# Mutating a nanobody against a DUF3263 protein

The target is a DUF3263 domain-containing protein from Actinomycetes.

Target sequence: MRVRQEPGEAIRWRQRSLLEAEFPADLAATVAADLRLDLHSVLELVDRGCPPELAIRILTPLPDEVGS

Starting nanobody, numbered sequentially along the chain: DVQLVESGGGLVQPGGSLRLSCAASGRTFSRATMGWFRQAPGKEREFVVAIRSNGEILDAVSLEGRFTISRDNAKNTVYLQINSLRPEDTAVYYCASILIPGDRIVDENITLFYWGQGTLVTVSS

All structures, and all verdicts on whether binding rises, falls or holds, are computed rather than measured.

## Round 1

The nanobody's CDR3 residue Asn109 grazes target Asp38. What does p.Asn109Ser do?

Prediction: Binding is predicted to stay about the same, so the starting design is kept. Ser109 has no stable contact, and binder Ser53 loses its hydrogen bond to target Glu65, apparently at little cost.

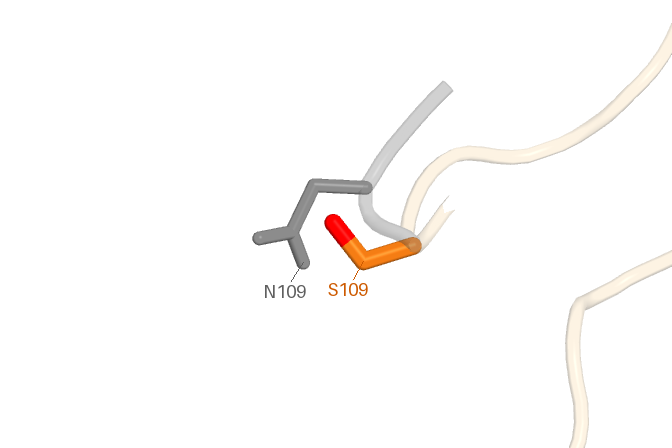
The p.Asn109Ser site, old side chain gray and new orange, with no target residue (otherwise blue) near enough to draw. Throughout, dashed lines are the polar contacts of just the one model drawn; a bond that most other predictions lack is treated as absent in the text.

## Round 2

Ala50 in CDR2 lightly touches target Ile58. How does p.Ala50Gly fare?

Prediction: Predicted binding hardly changes, and alanine stays. Gly50 makes no lasting contact and binder Phe47 stops packing against target Ile58, suggesting that both contacts are dispensable.

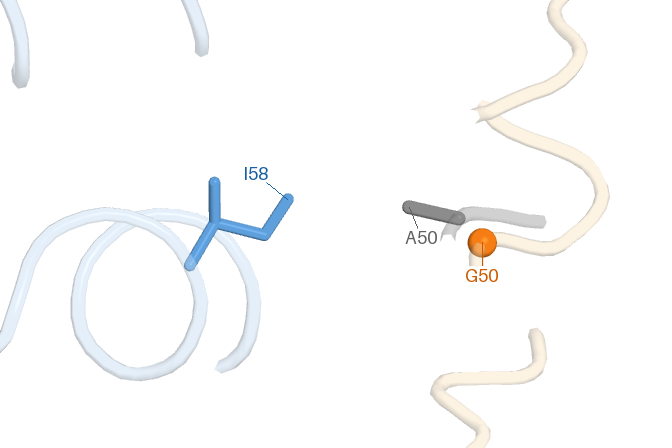
The p.Ala50Gly site beside target Ile58.

## Round 3

Thr111 in CDR3 rests against Ser41 on a target helix. What follows from p.Thr111Gln?

Prediction: The mutation is predicted to roughly preserve binding and is not adopted. The longer glutamine finds no steady partner, so threonine's packing probably contributes little in the starting design.

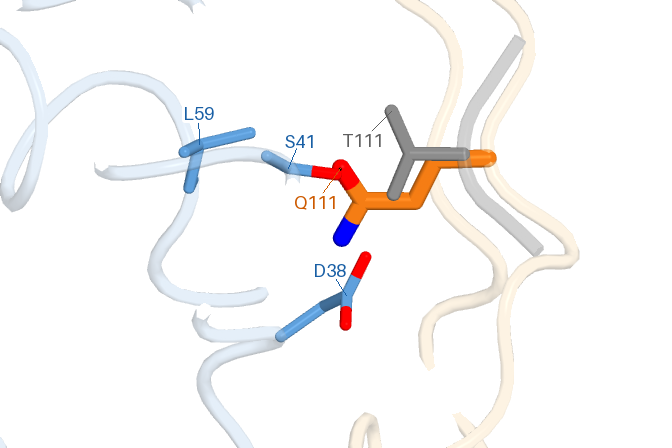
The p.Thr111Gln site with target Asp38, Ser41 and Leu59.

## Round 4

CDR2's Ser53 hydrogen-bonds to target Glu65. In CDR3, Thr111 meets target Ser41, and Phe113 covers target Ser41, Glu44 and Leu45. What does p.Ser53Arg/p.Thr111Tyr/p.Phe113Trp do?

Prediction: This combination is predicted to diminish binding and is dropped. Arg53 trades the hydrogen bond for packing against target Leu62. Tyr111 contacts target Asp38, Ser41 and Leu59, bonding to the last one's backbone, while Trp113 lies against target Leu45 and Leu59. Two enlarged side chains may fit this patch poorly, but no mutation can be singled out.

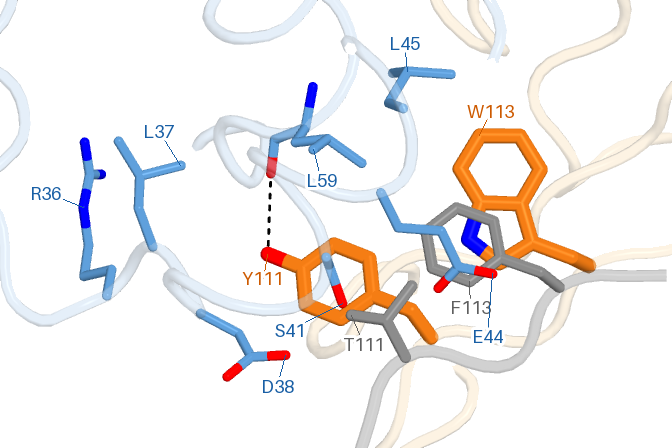
The p.Thr111Tyr/p.Phe113Trp sites with target Asp38, Ser41, Glu44, Leu45 and Leu59.

## Round 5

Within CDR3, Pro101 has no stable contact, Asn109 grazes target Asp38, and Phe113 covers target Ser41, Glu44 and Leu45. What about p.Pro101Arg/p.Asn109Ser/p.Phe113Leu?

Prediction: Together they are predicted to boost binding, and all three enter the best design so far. Arg101 finds no steady partner, Ser109 touches target Arg36 and hydrogen-bonds to its backbone, and Leu113 keeps phenylalanine's partners. Binder Thr111 gains a backbone hydrogen bond to target Asp38, while framework Trp115 bonds to target Glu44 and meets target Leu45.

The smaller leucine may let its neighbors settle against the helix. Serine alone made little difference in round 1, but each mutation's share here is unresolved.

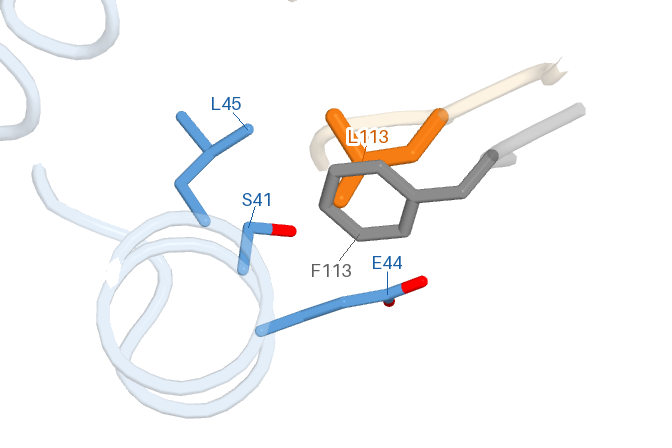
The p.Phe113Leu site with target Ser41, Glu44 and Leu45.

## Round 6

CDR1's Arg31 and CDR2's Ser53 hydrogen-bond to target Glu65. CDR2's Arg52 forms a salt bridge with that glutamate, bonds to the backbone of target Arg57, Ile58 and Thr60, and lies against target Ile58 and Leu62. How does p.Arg31Lys/p.Arg52Asn/p.Ser53Asp fare?

Prediction: The set is predicted to diminish binding sharply and is discarded. No reliable pose emerges, so the new contacts are unknown. Removing arginine's bonds while adding a negative charge near target Glu65 is a plausible cause.

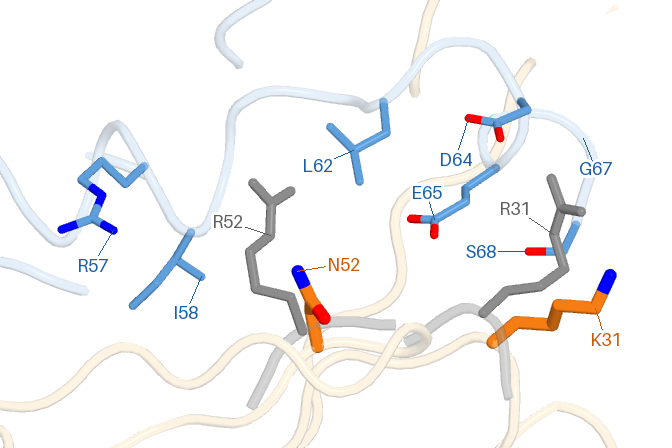
The p.Arg31Lys/p.Arg52Asn sites with target Arg57, Ile58, Leu62, Asp64 and Glu65.

## Round 7

Ile100 in CDR3 sits against target Leu59 and Pro61. What happens with p.Ile100Ser?

Prediction: Serine is predicted to diminish binding, so isoleucine remains. Ser100 only brushes target Leu59 and no longer reaches target Pro61. A small polar side chain probably cannot cover this hydrophobic patch.

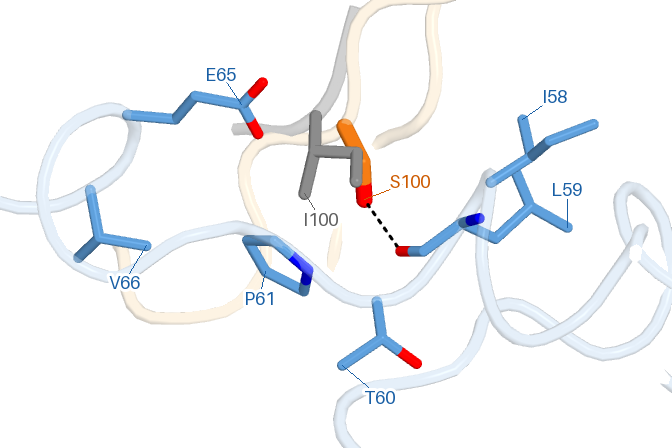
The p.Ile100Ser site with target Ile58, Leu59, Pro61 and Glu65.

## Round 8

CDR1's Arg31 bonds to the backbone of target Glu65. In CDR3, Gly102 skims target Val66 and Ser109 bonds to target Arg36. What does p.Arg31His/p.Gly102Thr/p.Ser109Asn do?

Prediction: Diminished binding is predicted, and none is kept. His31 merely grazes target Asp64 and Glu65, Thr102 packs against target Val66, and Asn109 adds a backbone-to-backbone bond with target Arg36. Binder Arg52 loses its hold on target Ile58, and binder Thr111 its bond to target Asp38. These losses may outweigh the gains.

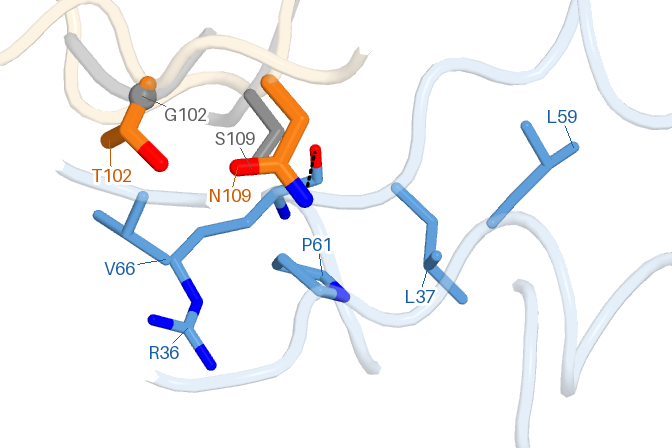
The p.Gly102Thr/p.Ser109Asn sites with target Arg36, Pro61 and Val66.

## Round 9

CDR2's Ala50 and CDR3's Gly102 and Arg104 lightly touch target Ile58, Val66 and Gly67, respectively. What follows from p.Ala50Lys/p.Gly102Ile/p.Arg104Asn?

Prediction: The trio is predicted to diminish binding greatly and is set aside. The nanobody cannot be placed with confidence. A long, charged lysine may not fit beside target Ile58, though the other mutations could also contribute.

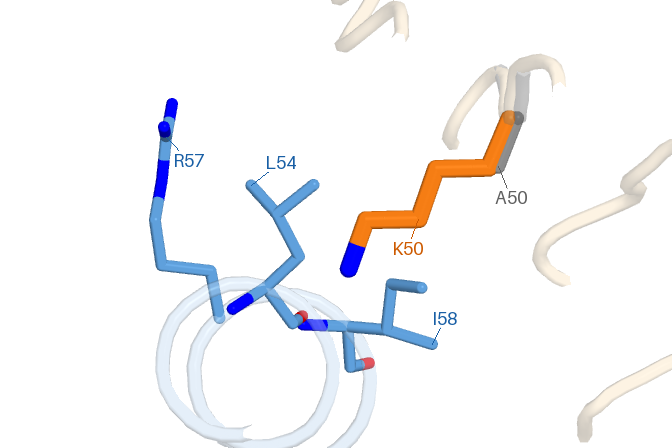
The p.Ala50Lys site, laid onto the earlier design's pose, with target Leu54, Arg57 and Ile58.

## Round 10

Arg52 in CDR2 links the target's backbone at Arg57, Ile58 and Thr60 with target Leu62 and Glu65. What does p.Arg52Asn do alone?

Prediction: It is predicted to diminish binding, and arginine stays. Asn52 retains only a faint touch on target Leu62, and binder Leu58 comes away from target Ile58. Asparagine likely lacks the reach and charge for this network. The steeper fall in round 6 suggests that the accompanying mutations did further harm.

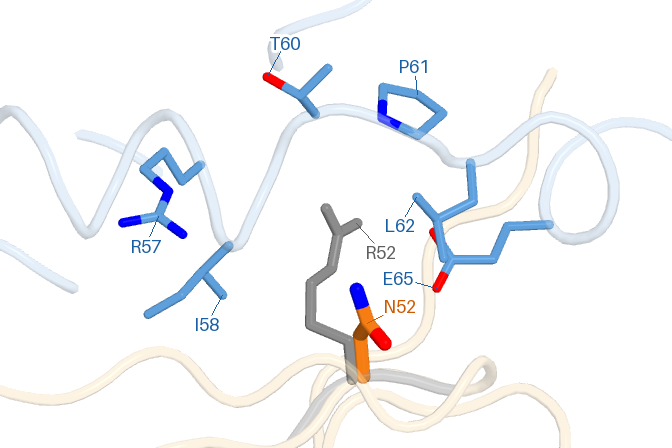
The p.Arg52Asn site with target Arg57, Ile58, Thr60, Leu62 and Glu65.

## Round 11

Ile98 in CDR3 contacts target Ile58. How does p.Ile98Val fare?

Prediction: Binding is expected to hold roughly steady, and the mutation is not adopted. Val98 still reaches target Ile58, although binder Ser109 stops packing against target Arg36. A slightly smaller branched hydrophobic residue seems sufficient.

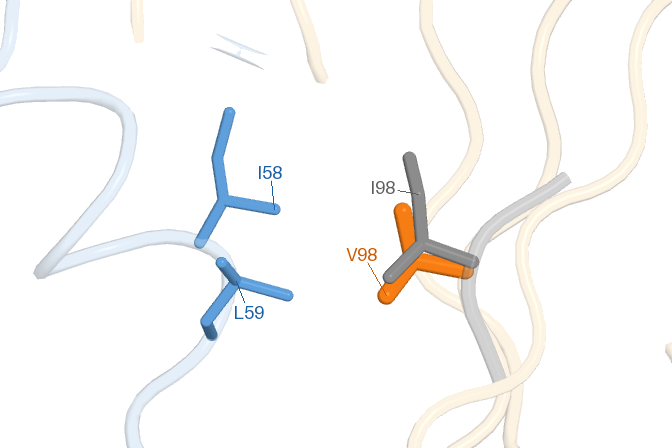
The p.Ile98Val site with target Ile58 and Leu59.

## Round 12

In CDR2, Arg52 holds the target's backbone and Glu65, while Asp59 grazes target Leu54. CDR3's Ile100 covers target Leu59 and Pro61. What about p.Arg52Ser/p.Asp59Asn/p.Ile100Leu?

Prediction: Greatly diminished binding is predicted, so the set is dropped. Ser52 only skims target Leu62, Asn59 and Leu100 keep their predecessors' contacts, and binder Leu113 loses target Leu45. The missing arginine network is the likeliest cause, though it is not isolated here.

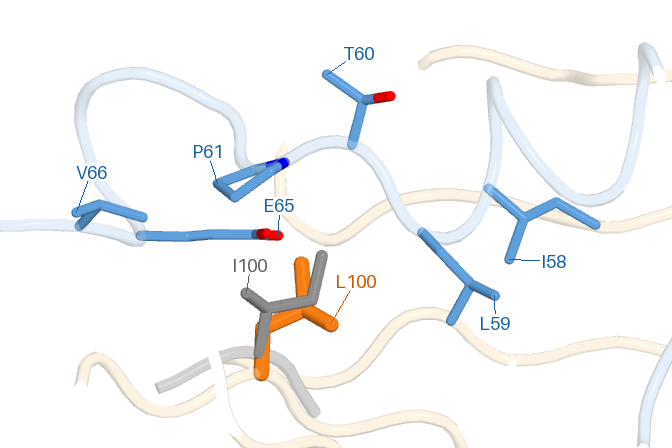
The p.Ile100Leu site with target Leu59, Pro61 and Glu65.

## Round 13

Leu112 in CDR3 has no lasting target contact. What does p.Leu112Tyr do?

Prediction: Tyrosine is predicted to boost binding and joins the best design so far. It has no steady partner either, so direct contact does not explain the gain. Framework Arg45 gains a salt bridge to target Asp47, binder Ile98 and Ile100 reach target Leu45 and Glu65, respectively, and binder Ser53 loses its bond to target Glu65. The ring may act indirectly by shaping CDR3.

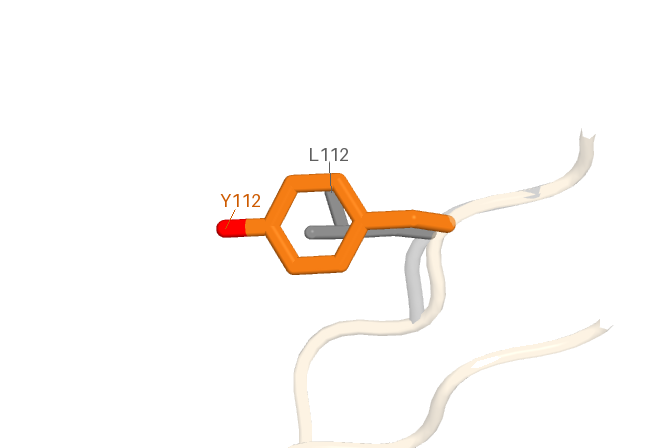
The p.Leu112Tyr site, with no target residue near enough to draw.

## Round 14

CDR1's Arg31 now bonds to the backbone of target Asp64. In CDR2, Arg52 grips the target's backbone and Glu65, and Asn54 rests on target Leu62. What happens with p.Arg31Lys/p.Arg52Ile/p.Asn54Tyr?

Prediction: These mutations are predicted to diminish binding severely and are rejected. There is no trustworthy pose to inspect. Isoleucine's side chain can form neither hydrogen bonds nor a salt bridge, which probably accounts for part of the loss.

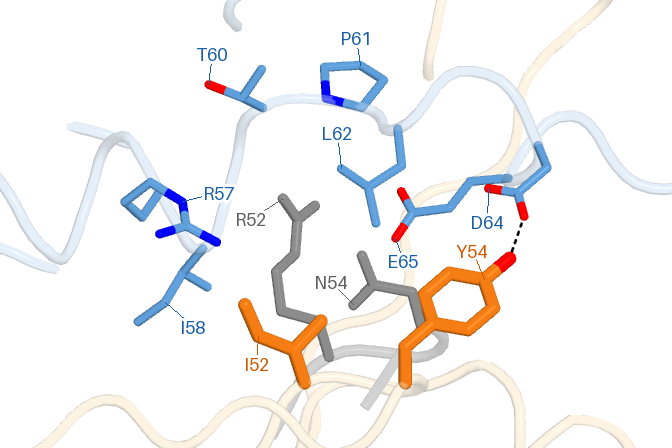
The p.Arg52Ile/p.Asn54Tyr sites with target Arg57, Ile58, Thr60, Leu62 and Glu65.

## Round 15

In CDR3, Asp107 lies against target Arg36 and pairs with it backbone to backbone, while Ile105 and Tyr112 lack stable contacts. How does p.Ile105Gly/p.Asp107Tyr/p.Tyr112Pro fare?

Prediction: The combination is predicted to diminish binding and is not kept. Tyr107 shifts to target Pro7 and Leu35, while Gly105 and Pro112 remain unengaged. Some contacts appear, including a backbone bond from binder Thr111 to target Ser41. However, binder Arg45 loses its salt bridge, and binder Ile98 and Ile100 release target Leu45 and Leu59, respectively. Flexible glycine and rigid proline may reshape the loop.

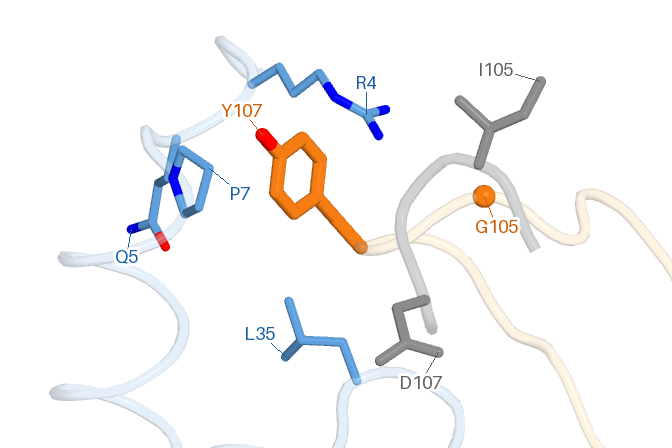
The p.Ile105Gly/p.Asp107Tyr sites, with the old binder laid onto the new pose, near target Arg4, Gln5, Pro7 and Leu35.

## Round 16

In CDR3, Ser109 bonds to the backbone of target Arg36, Tyr112 has no steady partner, and Leu113 covers target Ser41, Glu44 and Leu45. What follows from p.Ser109Asn/p.Tyr112Phe/p.Leu113Phe?

Prediction: Predicted binding diminishes, leaving the best design so far unchanged. Asn109 keeps the bond, Phe112 stays unengaged, and Phe113 adds target Leu59. Binder Ser53 regains target Glu65, but binder Arg31 loses target Asp64, and binder Arg45 loses its salt bridge and packing. The bulkier Phe113 may shift the nanobody, consistent with round 5, though neither round isolates it.

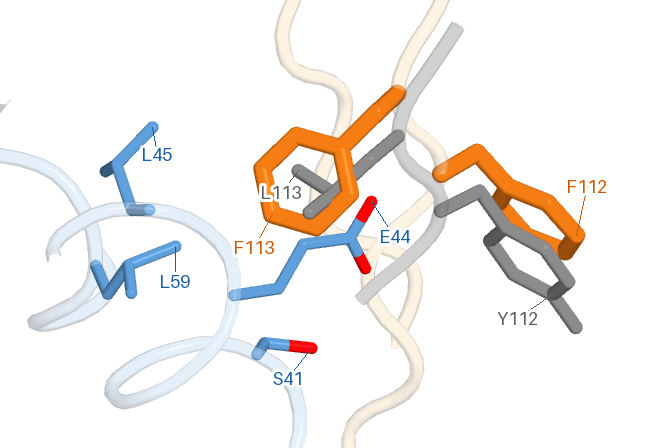
The p.Tyr112Phe/p.Leu113Phe sites with target Ser41, Glu44, Leu45 and Leu59.

## Round 17

CDR1's Thr33 brushes target Ile58 and Glu65. In CDR2, Arg52 bonds to the target's backbone and Glu65, and Asn54 meets target Leu62. What does p.Thr33Met/p.Arg52Ala/p.Asn54Asp do?

Prediction: The set is predicted to diminish binding steeply and is discarded. No dependable pose is found. Alanine cannot replace arginine's bonds, and the aspartate may be repelled by target Asp64 and Glu65.

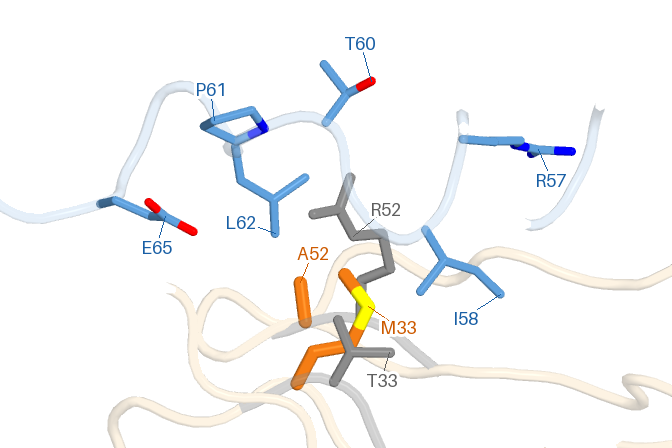
The p.Thr33Met/p.Arg52Ala sites with target Arg57, Ile58, Thr60, Leu62 and Glu65.

## The best design overall

The design from round 13 carries p.Pro101Arg/p.Asn109Ser/p.Leu112Tyr/p.Phe113Leu. These mutations are predicted to boost binding greatly over the start, with moderate confidence in the modelled interface.

Final sequence: DVQLVESGGGLVQPGGSLRLSCAASGRTFSRATMGWFRQAPGKEREFVVAIRSNGEILDAVSLEGRFTISRDNAKNTVYLQINSLRPEDTAVYYCASILIRGDRIVDESITYLYWGQGTLVTVSS

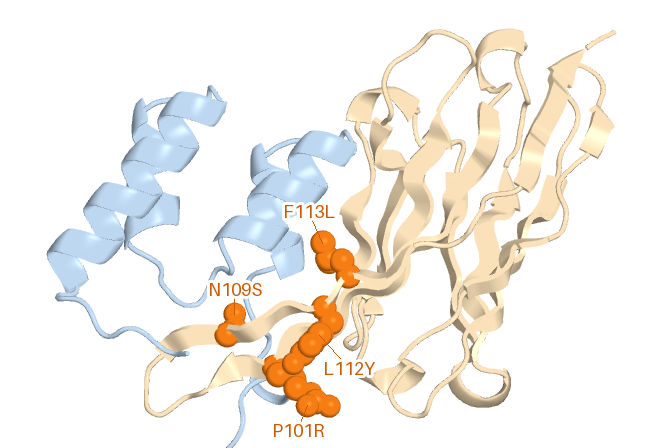
The final complex, target pale blue and nanobody pale orange, with side chains that differ from the start as orange spheres.

## What this target wants from a binder

The predictions most clearly favor arginine at binder position 52, long enough to bond to the target's backbone and charged to pair with target Glu65. They also favor a hydrophobic residue at 100 over target Leu59 and Pro61, and accept isoleucine or valine at 98. Binder Arg101, Ser109 and Leu113 are favored as a group, and Tyr112 individually, apparently through an indirect effect.

Framework Phe37, Arg45, Phe47 and Trp115 and CDR2's Glu56 and Leu58 supply further packing and polar bonds, although no substitutes were tried.

The predictions argue against replacing binder Arg52 or making position 100 small and polar. More tentatively, since these came in combinations, they disfavor lysine at 50, acidic residues at 53 or 54, large rings at 111 and 113, and proline at 112.